Researcher: An exposed tyrosine marks a mostly helical patch on our target, a STAS/SEC14 domain-containing protein from an Ignavibacteriales bacterium.

The target sequence is MTKEIKVSESGKYIIVRVNEDMTRALAESLGLEVMHLGNRKDINKYLYDLRNSRNKESINANYIFANQDLKRLEPNLSNTIAMLTSPNDKSHDFIETVLRNAGYNVRLFVVEEEAIAWLEEASNIL

The starting minibinder is DFLENFFRDFLQVVRRQERRAAAAAARRAAGGSDEERRREVRRASREVKQEALEQFRAGAELVGDSPRAERLFRELLEQ

Computed backbone of the complex, before any changes:
């Protein structure tokens, strides 16, 4: 199973678990699928579980994704996105930074409970 | 400008990674002299910068690889 998308048990956030390496094409297709589910369920909080997914794209490809590809999807800027990564995995650092600079409310976490706590805080809603 | 904004974003990440590596190195060397601590921090910083240059080179083909672009990136890293 390369990916799983579901609503959390609390109903407050969508879980996107990825078990394959992240590519530009996969990130775009996941974005479309996740946005559709979020709109249908009226959920704007997401936990991307990337502990089994390294970002193998070049820094240039990640920059283009954040500033061109993702904008074509017209995502809601009020979305709150937690990226849960392995402690020694730096491969998602650049995409997080570029997304934040592009105006998205995204953060990296290495502790699942901290990511969930951040997603469930009322102050994360814009 | 695409290239200038790209470098700014990438350097932001590299500087954050460098700060984290330096802090970890300082903690590992806490039992040593100040000179030993500074040496370990400098080593960690160099390692992060070297990794950043490798990532830049691996990605440069998509932005029009040139020795001039690499030189600019090296200069920005040392600021």
């Amino acid at each position: 199973m390369t990916k799983e998308i579901k609503v959390s048990e609390s109903g407050k956030y969508i879980i996107v678990r990825v078990n394959e390496d992240m590519t530009r094409a996969l990130a775009e297709s996941l974005g479309l699928e996740v946005m559709h589910l979020g709109n249908r369920k009226d959920i704007n909080k997401y936990l991307y579980d990337l502990r089994n997914s390294r970002n193998k794209e070049s820094i240039n490809a990640n920059y283009i994704f954040a500033n061109q590809d993702l904008k074509r999807l017209e995502p809601n800027l009020s979305n709150t996105i937690a990226m849960l990564t392995s402690p020694n995995d730096k491969s998602h650092d650049f995409i997080e930074t570029v997304l934040r600079n592009a105006g998205y409310n995204v953060r990296l976490f290495v502790v699942e409970e901290e990511a969930i706590a951040w997603l469930e805080e009322a102050s994360n809603i814009l | 400008d695409f290239l200038e904004n790209f470098f700014r974003d990438f350097l932001q990440v590299v500087r954050r990674q460098e700060r984290r590596a330096a802090a970890a190195a300082a903690r590992r060397a806490a039992g040593g002299s100040d000179e030993e601590r500074r040496r370990e921090v400098r080593r960690a910083s160099r390692e992060v910068k070297q990794e950043a240059l490798e990532q830049f080179r691996a990605g440069a083909e998509l932005v029009g690889d040139s020795p001039r672009a690499e030189r600019l990136f090296r200069e920005l890293l040392e600021q």

How do they meet?

Modeller: Every structure and outcome here is computed, with no measurement behind it. On the binder's first helix, Phe2, Phe6 and Phe10 cover a surface formed by target Tyr63, Ile59, Asn60 and Phe94. Binder Asp9 hydrogen-bonds to target Asn101, and binder Arg16 pairs with target Glu96.

Researcher: With that as the baseline, what do D9Y and G59Y do?

Modeller: Predicted binding is reduced. Binder Asp9 lay against target Phe94, Val98 and Asn101, while binder Gly59 grazed target Asn60. Tyrosines may crowd these spots, but the design cannot be placed reliably.

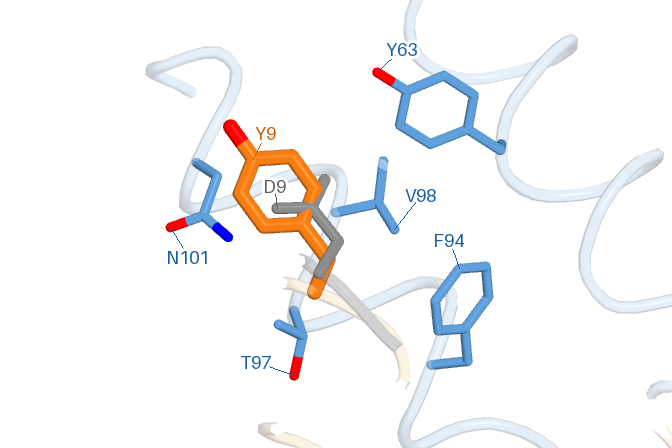
D9Y near target Phe94, Val98 and Asn101, with the old side chain gray, the new one orange and target residues blue. In every panel, a dashed line is a polar contact in that particular model; the text goes by what most predictions agree on, which may be fewer bonds.

Researcher: What about L3S and L76V?

Modeller: The pair is favored by the calculation and becomes the baseline. Neither position, in the binder's first and fourth helices, holds a target contact before or after, so contacts don't explain the gain.

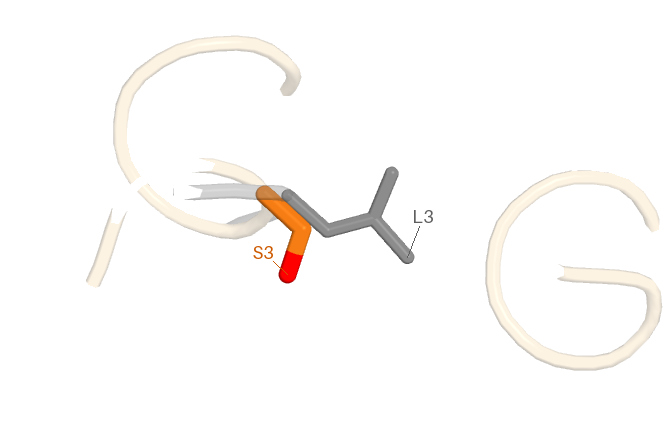
L3S, with no target residue close enough to draw.

Researcher: And D9G with Q17F?

Modeller: They are predicted to be very damaging, and no dependable pose emerges. The changes remove side chains that hydrogen-bonded to target Asn101 and Asp93, and glycine may also loosen the first helix.

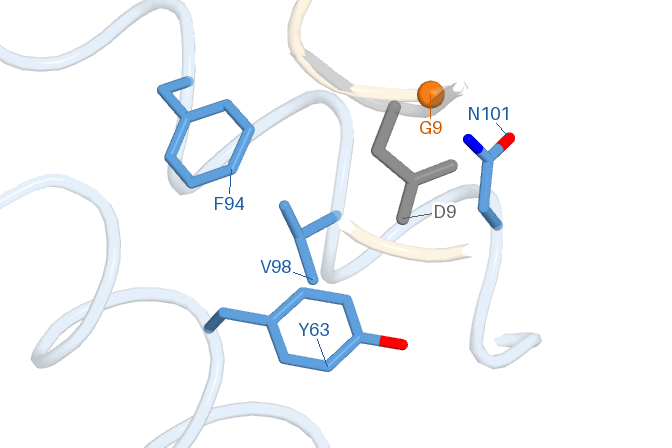
D9G laid onto the earlier pose, near target Val98 and Asn101.

Researcher: How do F2N and F6W fare?

Modeller: The calculation strongly disfavors them. Binder Phe2 only brushed target Asn60 in this baseline, but binder Phe6 sat among target Ile59, Asn60, Tyr63 and Phe94. Tryptophan may be too bulky there, though the new placement is uncertain.

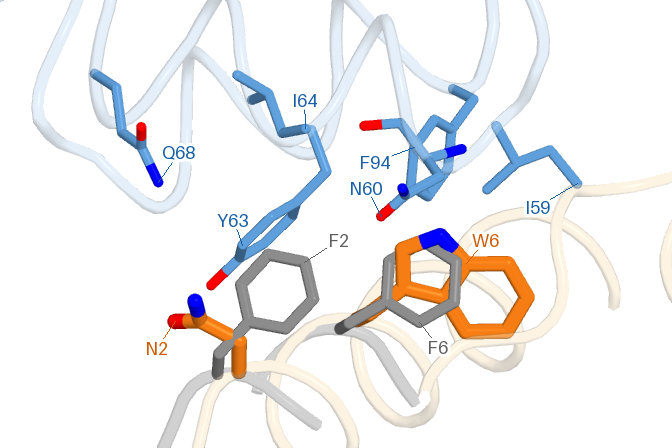
F6W and F2N near target Ile59, Asn60, Tyr63 and Phe94.

Researcher: Suppose the changes are F6M, Q55E and L62M.

Modeller: Predicted binding is greatly improved, and all three carry forward. Binder Met6 keeps target Ile59, Asn60 and Tyr63 while giving up Phe94. In the binder's second helix, Glu55 settles against target Ile59, and in its third, Met62 reaches target Ser58 as well as Asn60. Flexible methionines may follow this surface better, but no change earns the credit alone.

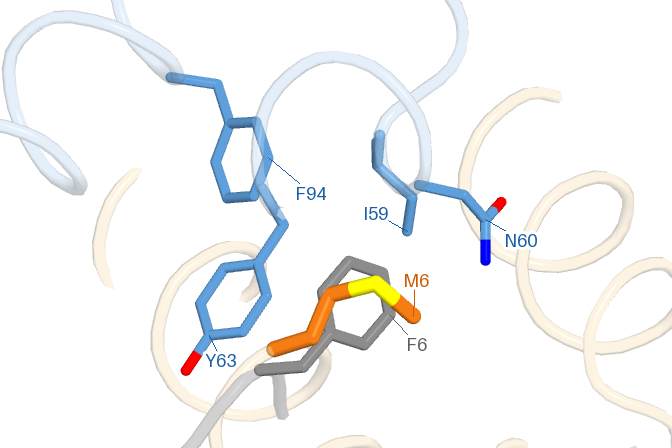
F6M among target Ile59, Asn60, Tyr63 and Phe94.

Researcher: What comes of N5M, D9Q and F56Y?

Modeller: That design is disfavored. Binder Gln9 keeps the hydrogen bond to target Asn101 and adds packing there and at Val98. Binder Tyr56 meets target Ile59 more fully, and binder position 5 still skims target Tyr63. These contacts leave the decline unexplained.

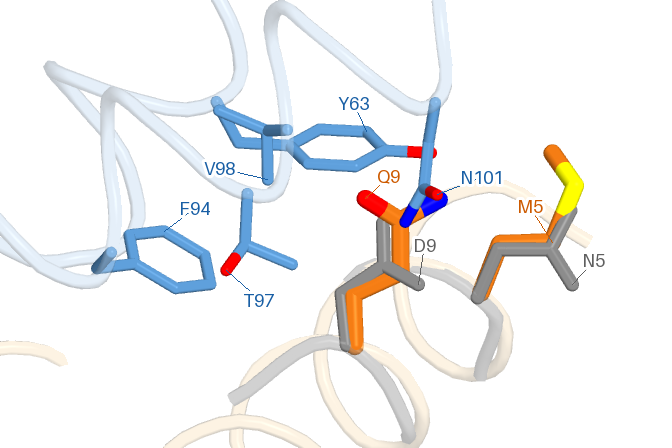
D9Q and N5M near target Tyr63, Val98 and Asn101.

Researcher: And Q17F, A24D and A60E?

Modeller: Predicted binding is sharply reduced. Binder Phe17 lies against target Asp93, Phe94 and Thr97, the binder's loop residue Glu60 meets target Asn60, and binder Asp24 stays clear. The pose shifts, pulling binder Phe2 off target Tyr63 and Ile64, and binder Met6 off target Ile59. That lost hydrophobic contact may outweigh the gains.

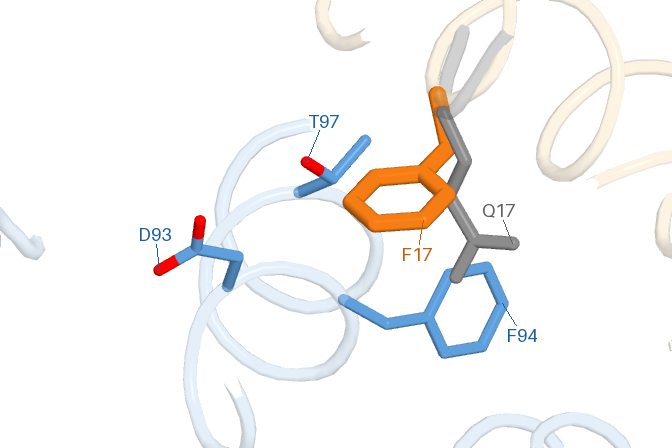
Q17F near target Asp93, Phe94 and Thr97, with the old binder laid onto the new pose.

Researcher: What happens with F2I, F10L and E51Q?

Modeller: The set is predicted to be highly damaging. Binder Ile2 keeps target Tyr63 but loses Ile64, while binder Leu10 retains target Ile59 and Phe94. Neutralizing binder Glu51 removes its salt bridge to target Lys90. Smaller side chains and the missing charge could both contribute.

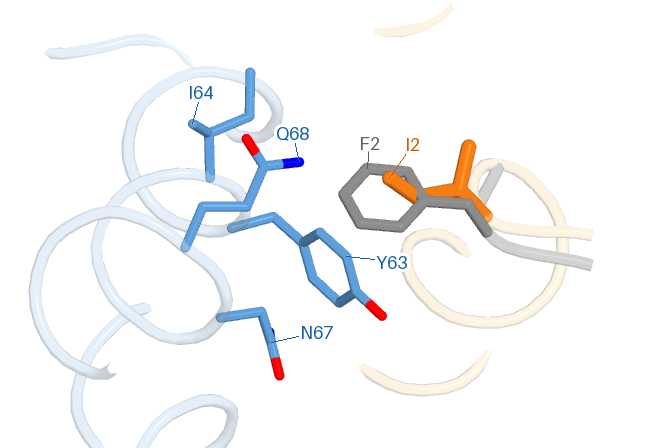
F2I beside target Tyr63 and Ile64.

Researcher: How about Q17F with M62L?

Modeller: It is strongly disfavored. Binder Phe17 stays against target Lys90 and Asp93 without glutamine's hydrogen bond, and binder Glu51 loses its salt bridge. Binder Leu62 leaves target Ser58 and hardly reaches Asn60, perhaps because leucine is shorter than methionine.

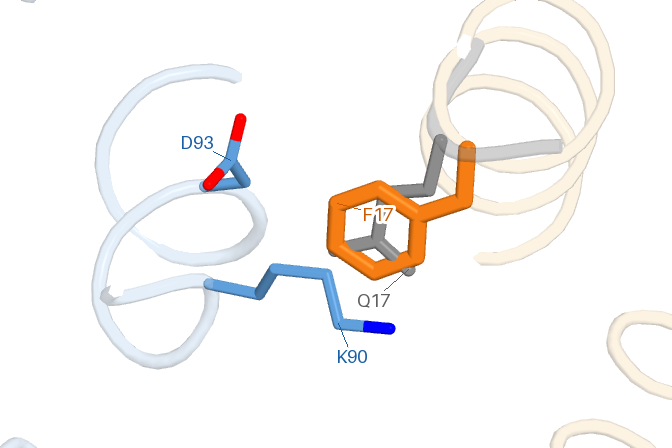
Q17F beside target Lys90 and Asp93.

Researcher: And E51Q with V63T?

Modeller: Predicted binding is much reduced. Binder Thr63 gains a hydrogen bond to target Asn60, but binder Met62 loses its hold on that residue, and the salt bridge to target Lys90 disappears. The new bond apparently does not compensate.

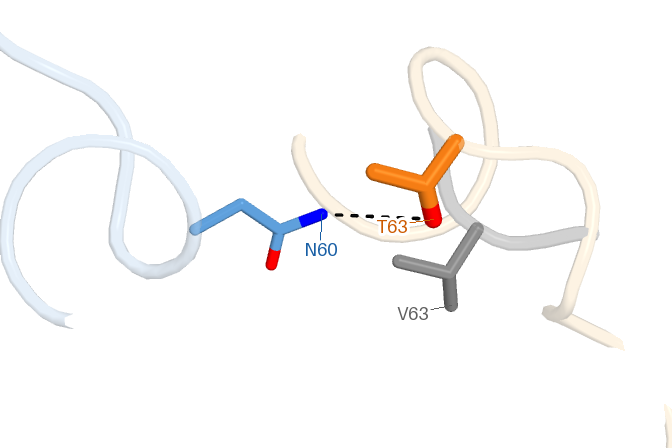
V63T beside target Asn60.

Researcher: What do Q17F and A52M give?

Modeller: They are predicted to be advantageous and join the baseline. Binder Phe17 rests against target Lys90 and Asp93, where its ring may suit lysine's hydrocarbon stem, while binder Met52 has no lasting target contact. Binder Asp9 regains packing with target Val98 and Asn101, as does binder Gln12 with target Thr97. Binder Glu51 loses its salt bridge here too, so that pairing seems dispensable. Since Q17F also appears in disfavored designs, its companions seem to matter.

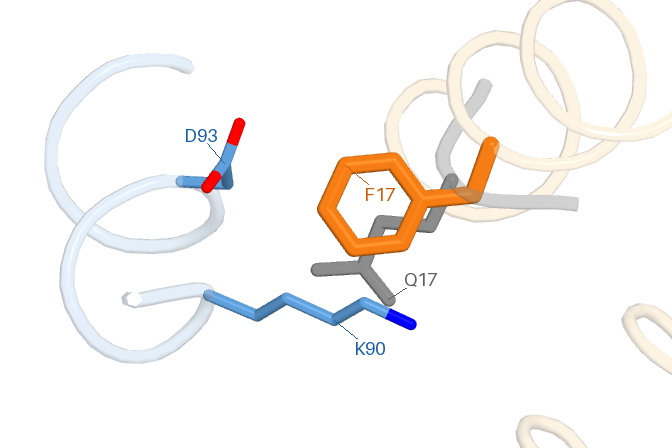
Q17F with target Lys90 and Asp93.

Researcher: What about M6F, Q50A and M62L?

Modeller: The calculation heavily disfavors them and finds no reliable pose. Of these binder residues, only Met6 steadily touches the target in the current baseline, at Ile59, Asn60 and Tyr63. A rigid ring may fit poorly now, although the starting design accommodates one.

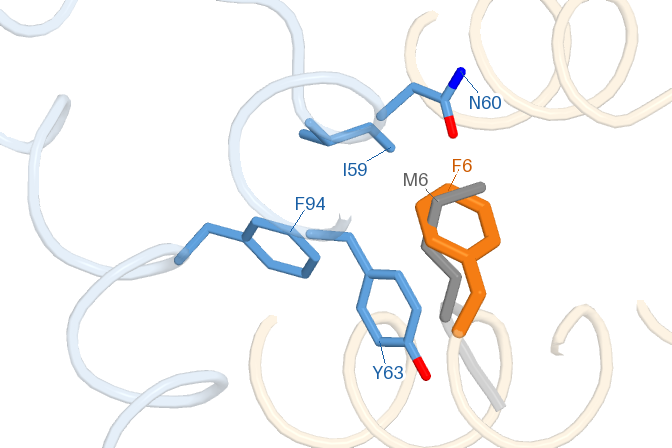
M6F among target Ile59, Asn60, Tyr63 and Phe94.

Researcher: And M6Y, V13F and G59H?

Modeller: Predicted binding is greatly reduced, with the placement unresolved. All three changes add bulk. Binder Val13 nestled among target Asp93, Phe94 and Thr97, where phenylalanine might push the helix away.

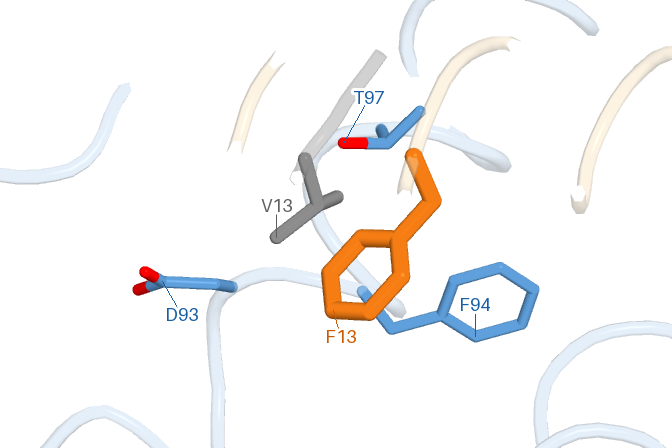
V13F near target Asp93, Phe94 and Thr97.

Researcher: How does A60E do with M62L?

Modeller: The pair is predicted to be damaging. Where alanine only grazed target Asn60, binder Glu60 contacts Ile59 and Asn60 and hydrogen-bonds to the latter's backbone. Binder position 62 remains off the target. Binder Phe2 loses target Tyr63, which may cost more than the loop gains.

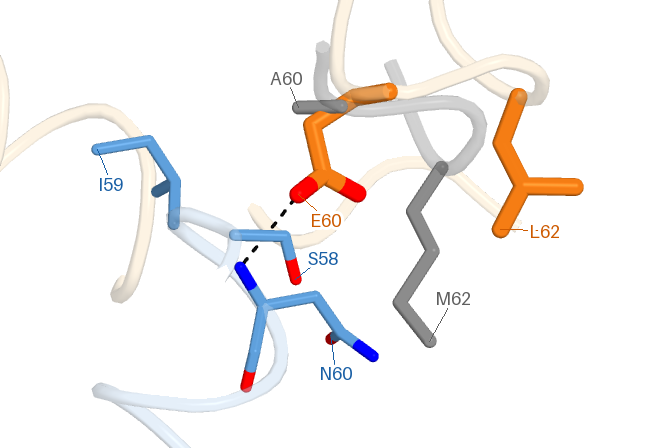
A60E and M62L near target Ser58, Ile59 and Asn60.

Researcher: Take R20F and E61F.

Modeller: Together they are strongly disfavored. Binder Arg20 formed a salt bridge with target Asp93, binder Glu61 brushed target Asn60, and neither new ring finds a steady partner. Binder Phe2 also leaves target Tyr63. The design seems to trade useful charge for idle hydrophobic surface.

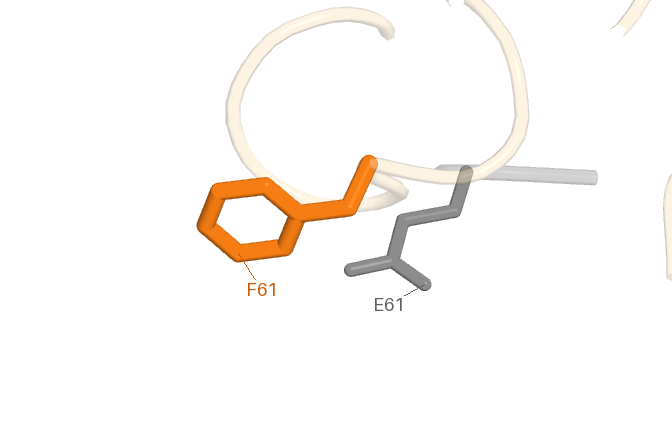
E61F, with no target residue near enough to show.

Researcher: What of Q12H and E54R?

Modeller: Predicted binding is markedly reduced. Binder His12 touches target Thr97 as glutamine did, and binder position 54 stays out of contact, so the interface offers no clear reason.

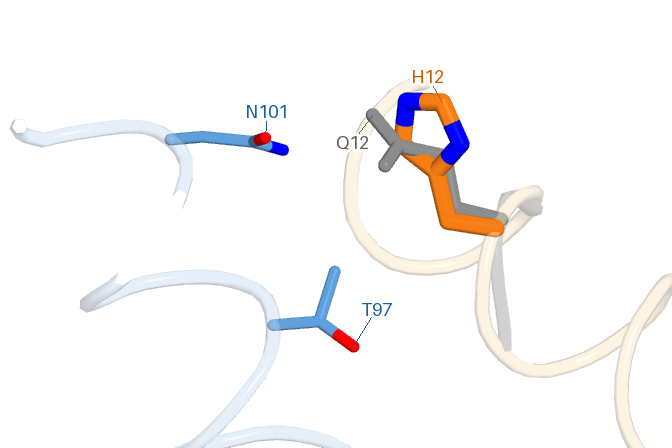
Q12H near target Thr97 and Asn101.

Researcher: And F2Y, Q12R and M62L?

Modeller: These are predicted to be severely damaging. Binder Tyr2 still meets target Tyr63, binder Arg12 still meets target Thr97, and binder position 62 remains unengaged. The contacts do not account for the drop.

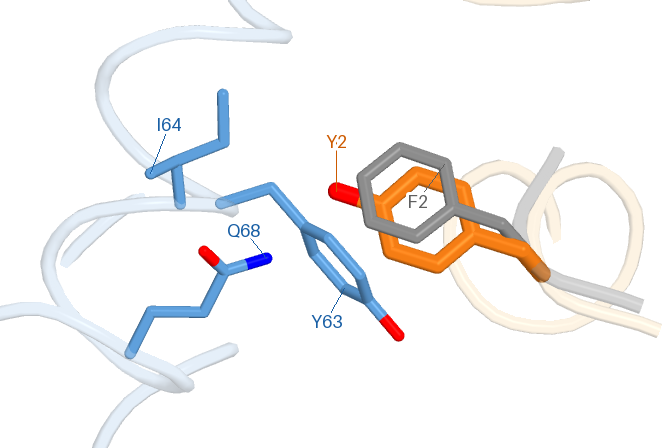
F2Y near target Tyr63, Ile64 and Gln68.

Researcher: What about M6F with A60E?

Modeller: The calculation strongly disfavors it, leaving no trustworthy pose. Binder Met6 lay against target Ile59, Asn60 and Tyr63, with binder Ala60 at the edge of Asn60. Other designs with A60E keep a pose, so suspicion falls on the ring, though it is not isolated.

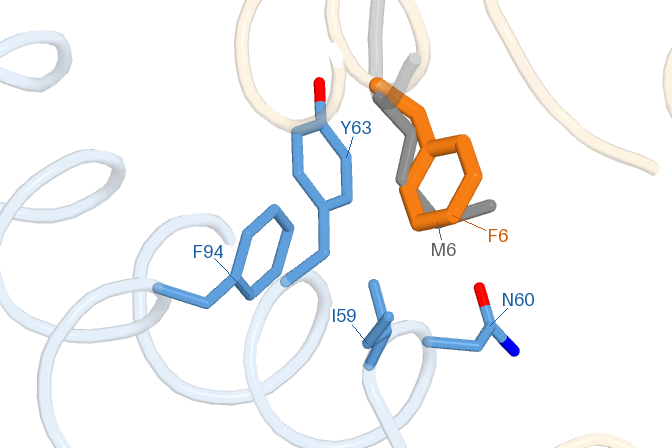
M6F near target Ile59, Asn60, Tyr63 and Phe94.

Researcher: Which design is best overall?

Modeller: The one carrying L3S, F6M, Q17F, A52M, Q55E, L62M and L76V. Its predicted binding is greatly improved over the start, and its interface is confidently modelled.

Its sequence is DFSENMFRDFLQVVRRFERRAAAAAARRAAGGSDEERRREVRRASREVKQEMLEEFRAGAEMVGDSPRAERLFREVLEQ

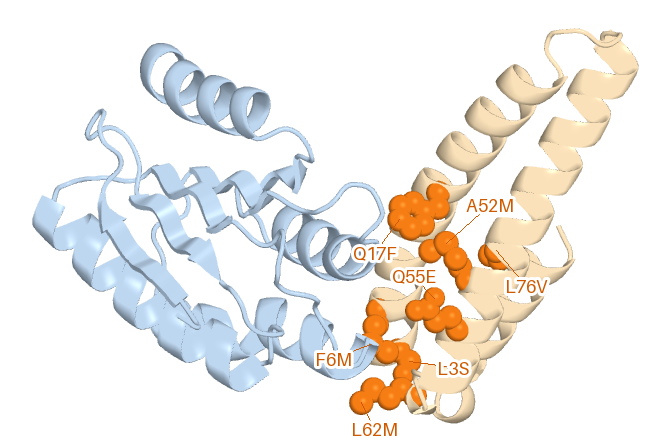
The whole final complex, target pale blue and binder pale orange, with side chains that differ from the start as orange spheres.

Researcher: So what does this target want from a binder?

Modeller: The predictions favor a helix that is hydrophobic at one end of the interface and positively charged at the other. Binder Phe2, flexible Met6 and Phe10 cover target Tyr63, Asn60, Ile59 and Phe94, helped by binder Phe56 from the second helix. Midway, the binder's short, polar Asp9 bonds to target Asn101, while its Gln12 and compact Val13 meet target Thr97. Further along, binder Phe17 rests on target Lys90, and binder Arg16 and Arg20 complement the acidic patch of target Asp93 and Glu96.

The cautions are tentative because the changes come in groups. The predictions disfavor designs that put rings at binder positions 6 or 13, replace binder Phe2, Asp9, Arg20 or Met62, or gain loop contacts while losing the phenylalanine's hold on target Tyr63.